# Side chains at a minibinder interface with a dienelactone hydrolase domain

The starting design was an 86-residue helical minibinder, set against a dienelactone hydrolase domain-containing protein from Actinomycetes.

Target: MGGTIEAAEVHHHGHGPANRRRRVVRTSAPLLVRHPAGRVRGAVLVLHGAAGLDEPVENCCRTLASCGYVTVAPLFYYETGGHTFGPDKADAAFAALALSDLEADLAGALDYLGARLGMPRHRVAAAGFGAAAHLAELAAVDLAAALGPEPPPWPGAPEFDPHAPDRLVLPAGPSASDDLVRFLDAASSP

Starting binder: MSLRELYRKYAPYFAENELLDFNIKHVAAEGEEVERDPELSGAEKRRALRRLQKRARNAFRGAGVDADDFPGLLEKLEELEERARR

Structure prediction before any mutation:
């Protein structure tokens, strides 16, 4: 079964005087959602990096879904107007995204998992590509993985700690998605 | 014509581009919600409507679609932004 674009309710802070808390403005942010065909074992929040929702990220979603995991992948570039960016533009495109907007999009995706899919937080893992590994830390979930090359520092974001319990670092490569599944399967065993 | 009516008018032309359809559908709905929200100041409404205008322009551009083929949509968002000055 292919992915569908679903809506997360996201609350962005309104722009106004810096010395005042501003009212949050609601928006609908797109999520690419894939459901497994059979038994649902859990869910994975799959967080694309600077290149966007590219083939490695989509393959990760497909592989996880084939192994019984619902995948939810926010399309962080939805206000930028693209799916993917090549290596000459990707870093600049990602840097143009405000961290507060990414935090709101992440919170909206987590709300979607809880409220719409009935997925308890302890059954949700996060997987972040590149710099999005730091966003996986913001998800406040038990299991998190960093995929691809070591994430660059991101000022203001919590650092992904590869030595913390229930954390996994997977270098880029053809086995990364399968290794992620093995990590998730082992953690979910009785 | 309301933003939602403009979206419904043009929705058949978005059928082959799921992300464009998603973005324009929600820009239209949210523009009406912003307009009607008594809790937002005029300045907050104008900023939200400018953000929605940018989202719509970027969605058309990202899809390779000329926004001028769908007259009224961006113009209505601009009209709502101007009304929020009052």
């Amino acid at each position: 079964m292919g992915g569908t674009i679903e809506a997360a309710e996201v609350h962005h802070h309104g722009h106004g005087p810096a010395n005042r808390r501003r009212r949050v403005v609601r928006t609908s942010a797109p999520l690419l959602v894939r459901h497994p065909a059979g038994r649902v074992r859990g869910a994975v929040l799959v967080l694309h990096g600077a290149a966007g929702l590219d083939e490695p990220v989509e393959n990760c979603c497909r592989t996880l879904a084939s192994c019984g995991y619902v995948t939810v992948a926010p399309l962080f570039y939805y206000e930028t107007g693209g799916h993917t960016f090549g290596p000459d533009k990707a870093d600049a495109a990602f840097a143009a995204l405000a961290l507060s907007d990414l935090e709101a999009d992440l919170a909206g995706a987590l709300d979607y998992l809880g409220a719409r899919l009935g997925m308890p937080r302890h059954r949700v893992a996060a997987a972040g590509f590149g710099a999005a590994a730091h966003l996986a830390e913001l998800a406040a979930v038990d299991l998190a993985a960093a995929l691809g090359p070591e994430p660059p520092p991101w000022p203001g974001a919590p650092e992904f700690d590869p030595h913390a319990p229930d954390r996994l670092v997977l270098p880029a490569g053809p086995s990364a998605s399968d290794d992620l599944v093995r990590f998730l399967d082992a953690a979910s065993s009785p | 014509m309301s933003l939602r009516e403009l979206y419904r008018k043009y929705a058949p032309y978005f059928a082959e581009n799921e992300l464009l359809d998603f973005n324009i559908k929600h820009v239209a709905a949210e523009g009406e919600e912003v307009e009607r929200d008594p809790e937002l100041s005029g300045a907050e409404k104008r900023r939200a409507l400018r953000r929605l205008q940018k989202r719509a322009r970027n969605a058309f551009r990202g899809a390779g679609v000329d926004a001028d083929d769908f007259p009224g949509l961006l113009e209505k968002l601009e009209e709502l932004e101007e009304r929020a000055r009052r």

Binder helix 2 lay across the target strands containing Ile5 and Ser28. Helix 3 reached the target's Val25, His12 and the segment from Tyr78 to Gly82. All structures and effects described here come from computer models, with no experimental testing. Each step made one binder substitution in the baseline, meaning the best design so far.

## The charged patch and the interface edges

The first step was R51L. In helix 3, Arg51 had formed salt bridges with target Glu79 and Asp101 and a hydrogen bond with His12. The substitution was predicted to be strongly deleterious, and the complex could no longer be modelled reliably. Leucine offers neither charge nor hydrogen bonds, so it probably left this acidic patch without a partner.

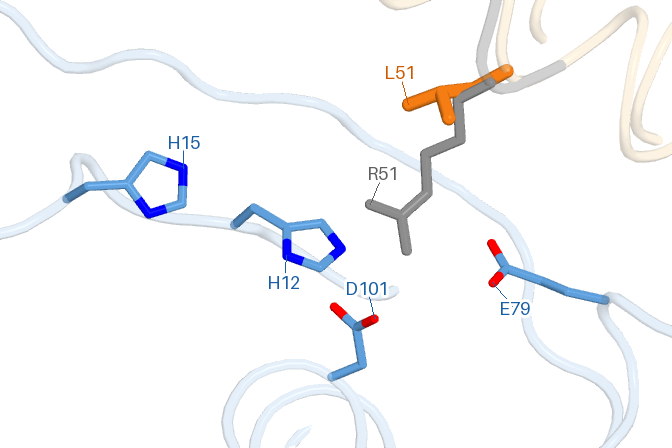
R51L beside target His12, His15, Glu79 and Asp101, with the old side chain gray, the new one orange and target residues blue. Throughout, dashed lines are the polar contacts of just the one model drawn; a bond that most other predictions lack is treated as absent in the text.

E18H changed a helix 2 glutamate that rested against target Ile5. This was predicted to be highly deleterious. Histidine only grazed Ile5, perhaps because its ring could not follow the strand as the flexible glutamate did.

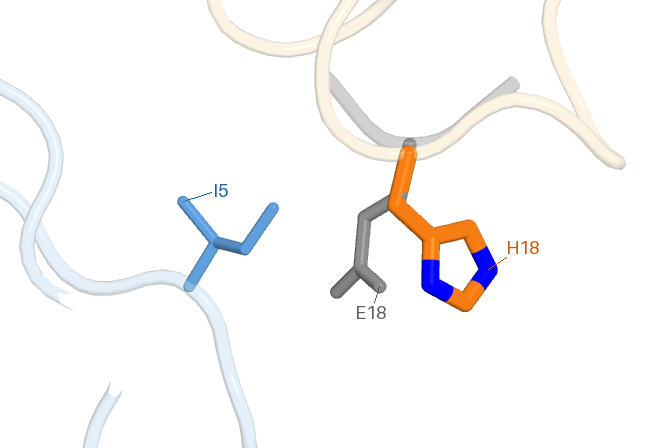
E18H near target Ile5.

Next came G62T in helix 3, where glycine had only brushed target Gly81. The predicted effect was strongly deleterious, even though threonine lay against Gly81 and Gly82 and hydrogen-bonded to their backbone. The contacts do not explain the loss, and the starting design remained the baseline.

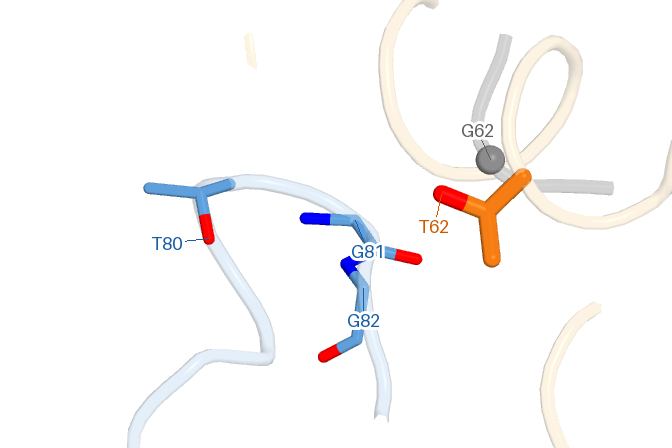
G62T with target Thr80, Gly81 and Gly82.

## Around target Tyr78, Ser28 and Gly82

N23Q lengthened a helix 2 asparagine that hardly reached target Tyr78. It was predicted to be beneficial and entered the baseline. Gln23 settled against Tyr78 and hydrogen-bonded to its backbone, while binder Glu18 gained a bond to the target's Ile5 backbone. The extra methylene probably brought the amide within reach.

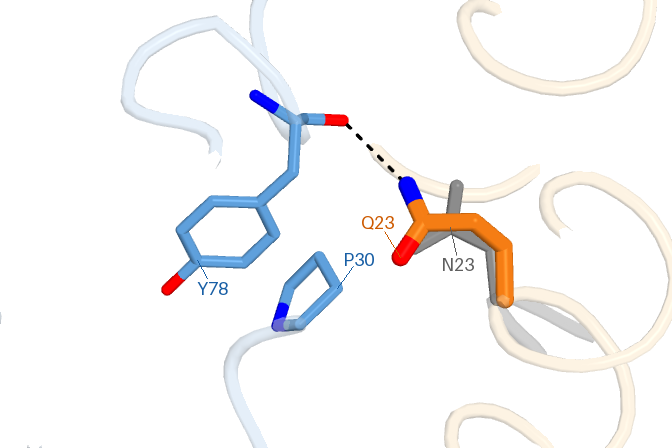
N23Q with target Pro30 and Tyr78.

Further along helix 2, His26 touched target Ser28 and hydrogen-bonded to it. Replacing it through H26N was predicted to be markedly deleterious. Asparagine kept both interactions, and binder Glu44 even gained a salt bridge to target Arg23, so the contacts give no clear cause. The histidine ring may have covered this surface better than an amide.

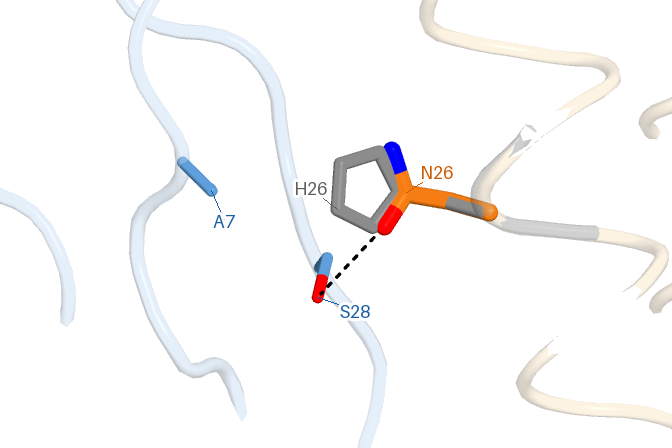
H26N with target Ala7 and Ser28.

G62D returned to the glycine that skimmed target Gly81 and Gly82. This substitution was predicted to be beneficial, and it was carried forward with Gln23. Asp62 met Gly81 and hydrogen-bonded to the Gly82 backbone. Binder Asn58 also reached Gly81, although Arg61 lost its bond to the target's Thr80 backbone. A carboxylate may suit this loop's exposed backbone NH groups better than threonine's hydroxyl.

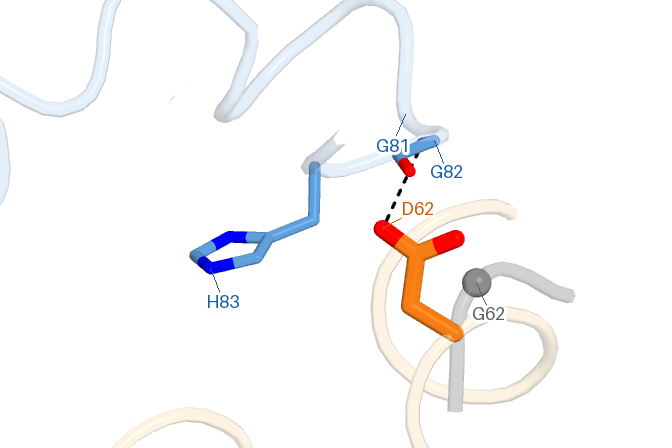
G62D with target Gly81, Gly82 and His83.

## Along binder helix 2

F22L altered a phenylalanine that spanned two target strands, touching Ile5, Glu6, Ala7, Ser28, Ala29 and Pro30. The prediction was strongly deleterious. Leucine reached only Ala7 and Pro30, and binder His26 and Glu30 lost hydrogen bonds to target Ser28 and Thr27, respectively. New salt bridges elsewhere did not compensate. The broad aromatic ring probably both covered the patch and positioned its neighbours.

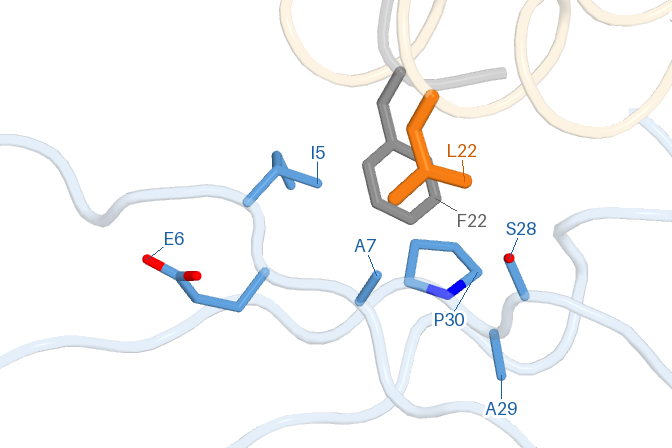
F22L with target Ile5, Glu6, Ala7, Ser28, Ala29 and Pro30.

With V34E, a valine in marginal contact with target Val25 became glutamate. The exchange was predicted to be neutral and was not kept. Glu34 leaned on Val25 while binder Ala48 lost contact with it, so one contact may simply have replaced another.

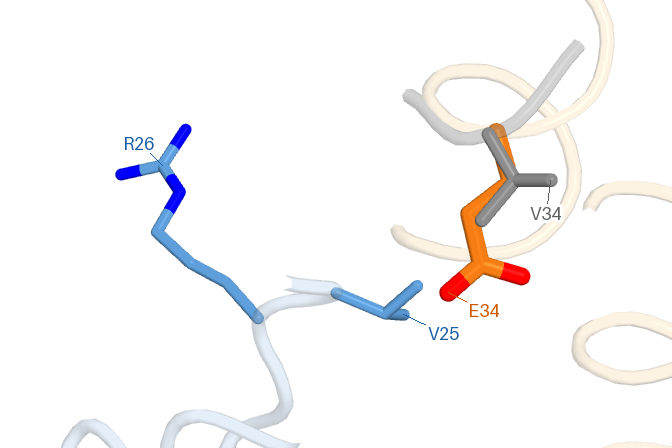
V34E with target Val25 and Arg26.

E18G removed the side chain that now both touched target Ile5 and hydrogen-bonded to its backbone. It was predicted to be deleterious. Glycine made only faint contact, as histidine had, suggesting that glutamate's reach to this strand mattered. Glycine also tends to destabilize helices.

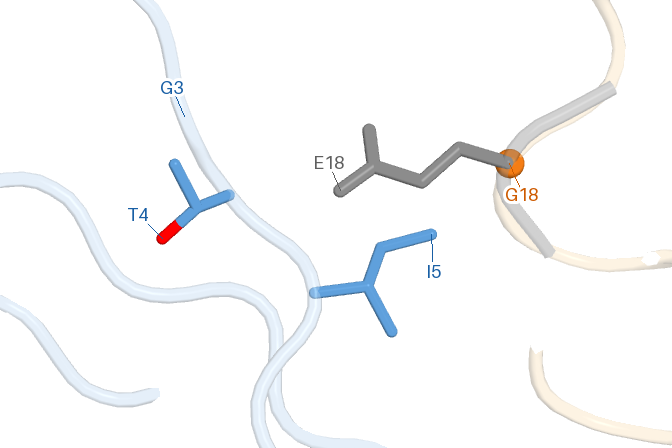
E18G with target Gly3, Thr4 and Ile5.

Q23N restored the original residue, now with Asp62 present, in place of the glutamine bonded to the target's Tyr78 backbone. The reversal was predicted to be highly deleterious. Asparagine again fell short of a firm contact. Binder Asn58 also lost touch with target Gly81, and Asp62 lost its bond to Gly82, hinting that Gln23 helped seat helix 3 too.

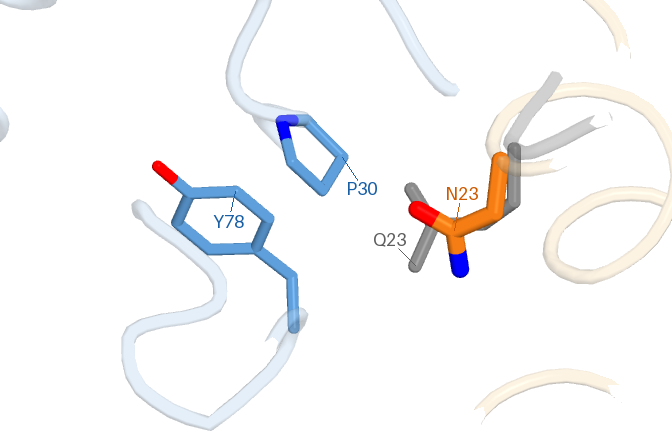
Q23N with target Pro30 and Tyr78.

## The Val25 to Ser28 strand and the Gly81 loop

In helix 3, R55W replaced an arginine that hydrogen-bonded to target Thr27 and the Ser28 backbone while lying against Tyr78 and Glu79. It was predicted to be severely deleterious, and no trustworthy binding arrangement emerged. A bulky, rigid indole probably could not reproduce arginine's polar bridge between these segments.

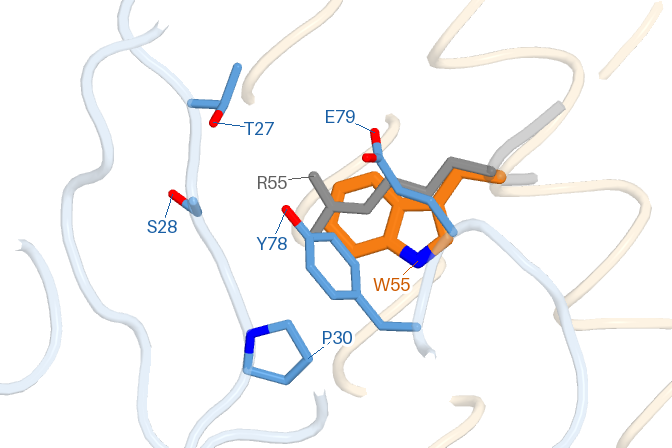
R55W with target Thr27, Ser28, Pro30, Tyr78 and Glu79.

H26Q put a longer amide in place of the histidine bonded to target Ser28. This too was predicted to be deleterious. Glutamine preserved the bond and the contact, but binder Phe22 lost touch with target Ser28, and binder Ala48 with target Val25. Both amides had now fallen short, which points to the ring's shape as a possible advantage.

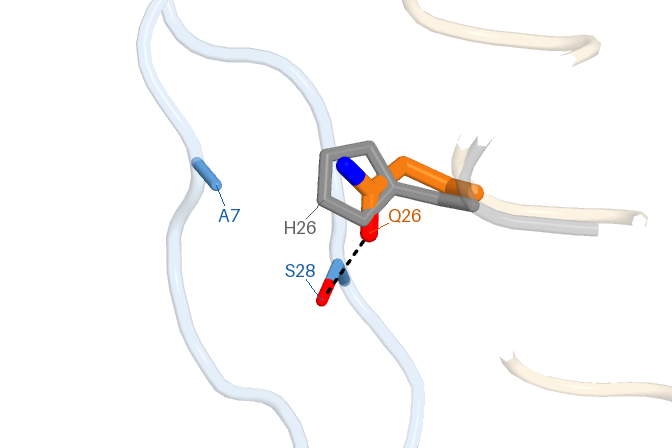
H26Q with target Ala7 and Ser28.

D62S exchanged the aspartate that touched target Gly81 and bonded to the Gly82 backbone. A strongly deleterious effect was predicted. Serine bonded to the Gly81 backbone instead. Binder Arg61 regained its bond to target Thr80, but Asn58 lost its own, along with its Gly81 contact. Since threonine had also fared poorly, the loop seemed to prefer a carboxylate to a hydroxyl.

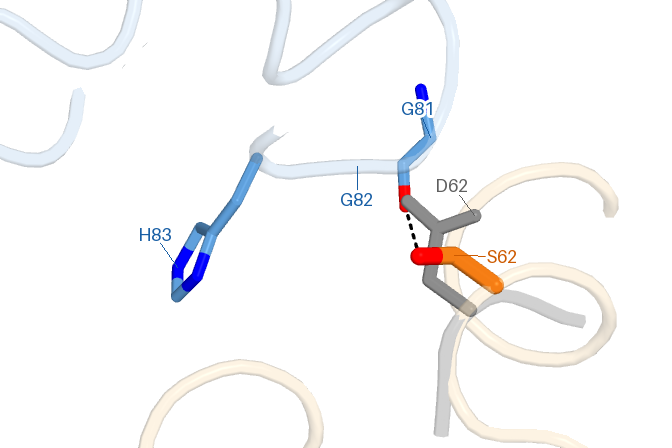
D62S with target Gly81, Gly82 and His83.

E30H changed a helix 2 glutamate that lay against target Thr27 and hydrogen-bonded to it and to the Ser28 backbone. The substitution was predicted to be beneficial and joined the baseline. His30 stayed against Thr27 and kept the backbone bond, trading the Thr27 hydrogen bond for another to Ser28. Its ring may have fitted the strand better, or shedding a negative charge may have helped.

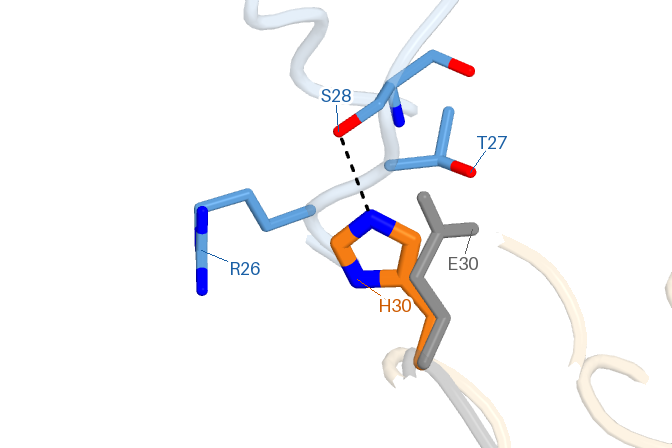
E30H with target Arg26, Thr27 and Ser28.

A48L enlarged the helix 3 alanine that touched target Val25. It was predicted to be neutral, so alanine stayed. Leucine kept that contact, but binder Leu40 lost its own with Val25, and His30 shifted its hydrogen bonds from target Ser28 to Thr27 and the Arg26 backbone. The added bulk apparently rearranged contacts without a net gain.

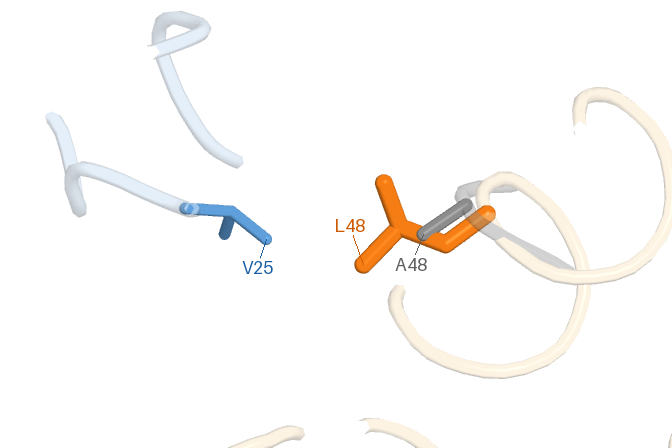
A48L with target Val25.

## The whole interface

The best design carried N23Q/E30H/G62D. Its interface was modelled with confidence, and it was predicted to be a large improvement over the start.

Final binder: MSLRELYRKYAPYFAENELLDFQIKHVAAHGEEVERDPELSGAEKRRALRRLQKRARNAFRDAGVDADDFPGLLEKLEELEERARR

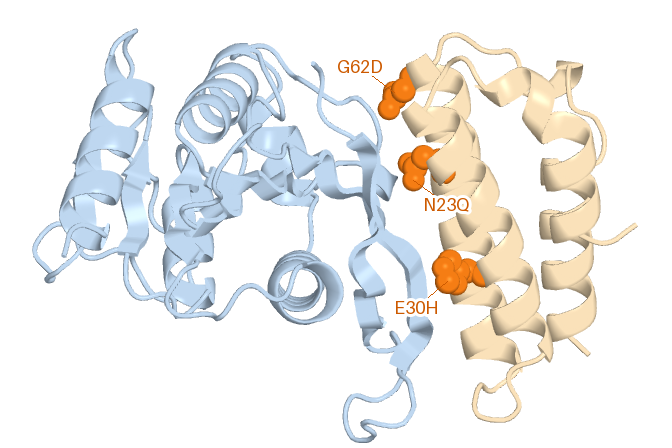
The final complex, with the target pale blue, the binder pale orange and side chains that differ from the start as orange spheres.

On helix 2, the predictions favored Phe22 as a broad aromatic cover for the target's Ile5 to Pro30 patch, with Glu18 reaching the Ile5 backbone and Gln23 reaching that of Tyr78. Histidines at 26 and 30 suited the target strand around Ser28. On helix 3, they favored Arg51 against target Glu79 and Asp101, Arg55 linking the Thr27 and Tyr78 segments, and Asp62 at the glycine loop.

They argued against hydrophobic replacements for either arginine, a smaller residue at 22 or 23, histidine or glycine at 18, amides at 26, and hydroxyl side chains at 62. Larger side chains at binder positions 34 and 48, beside target Val25, brought no predicted benefit.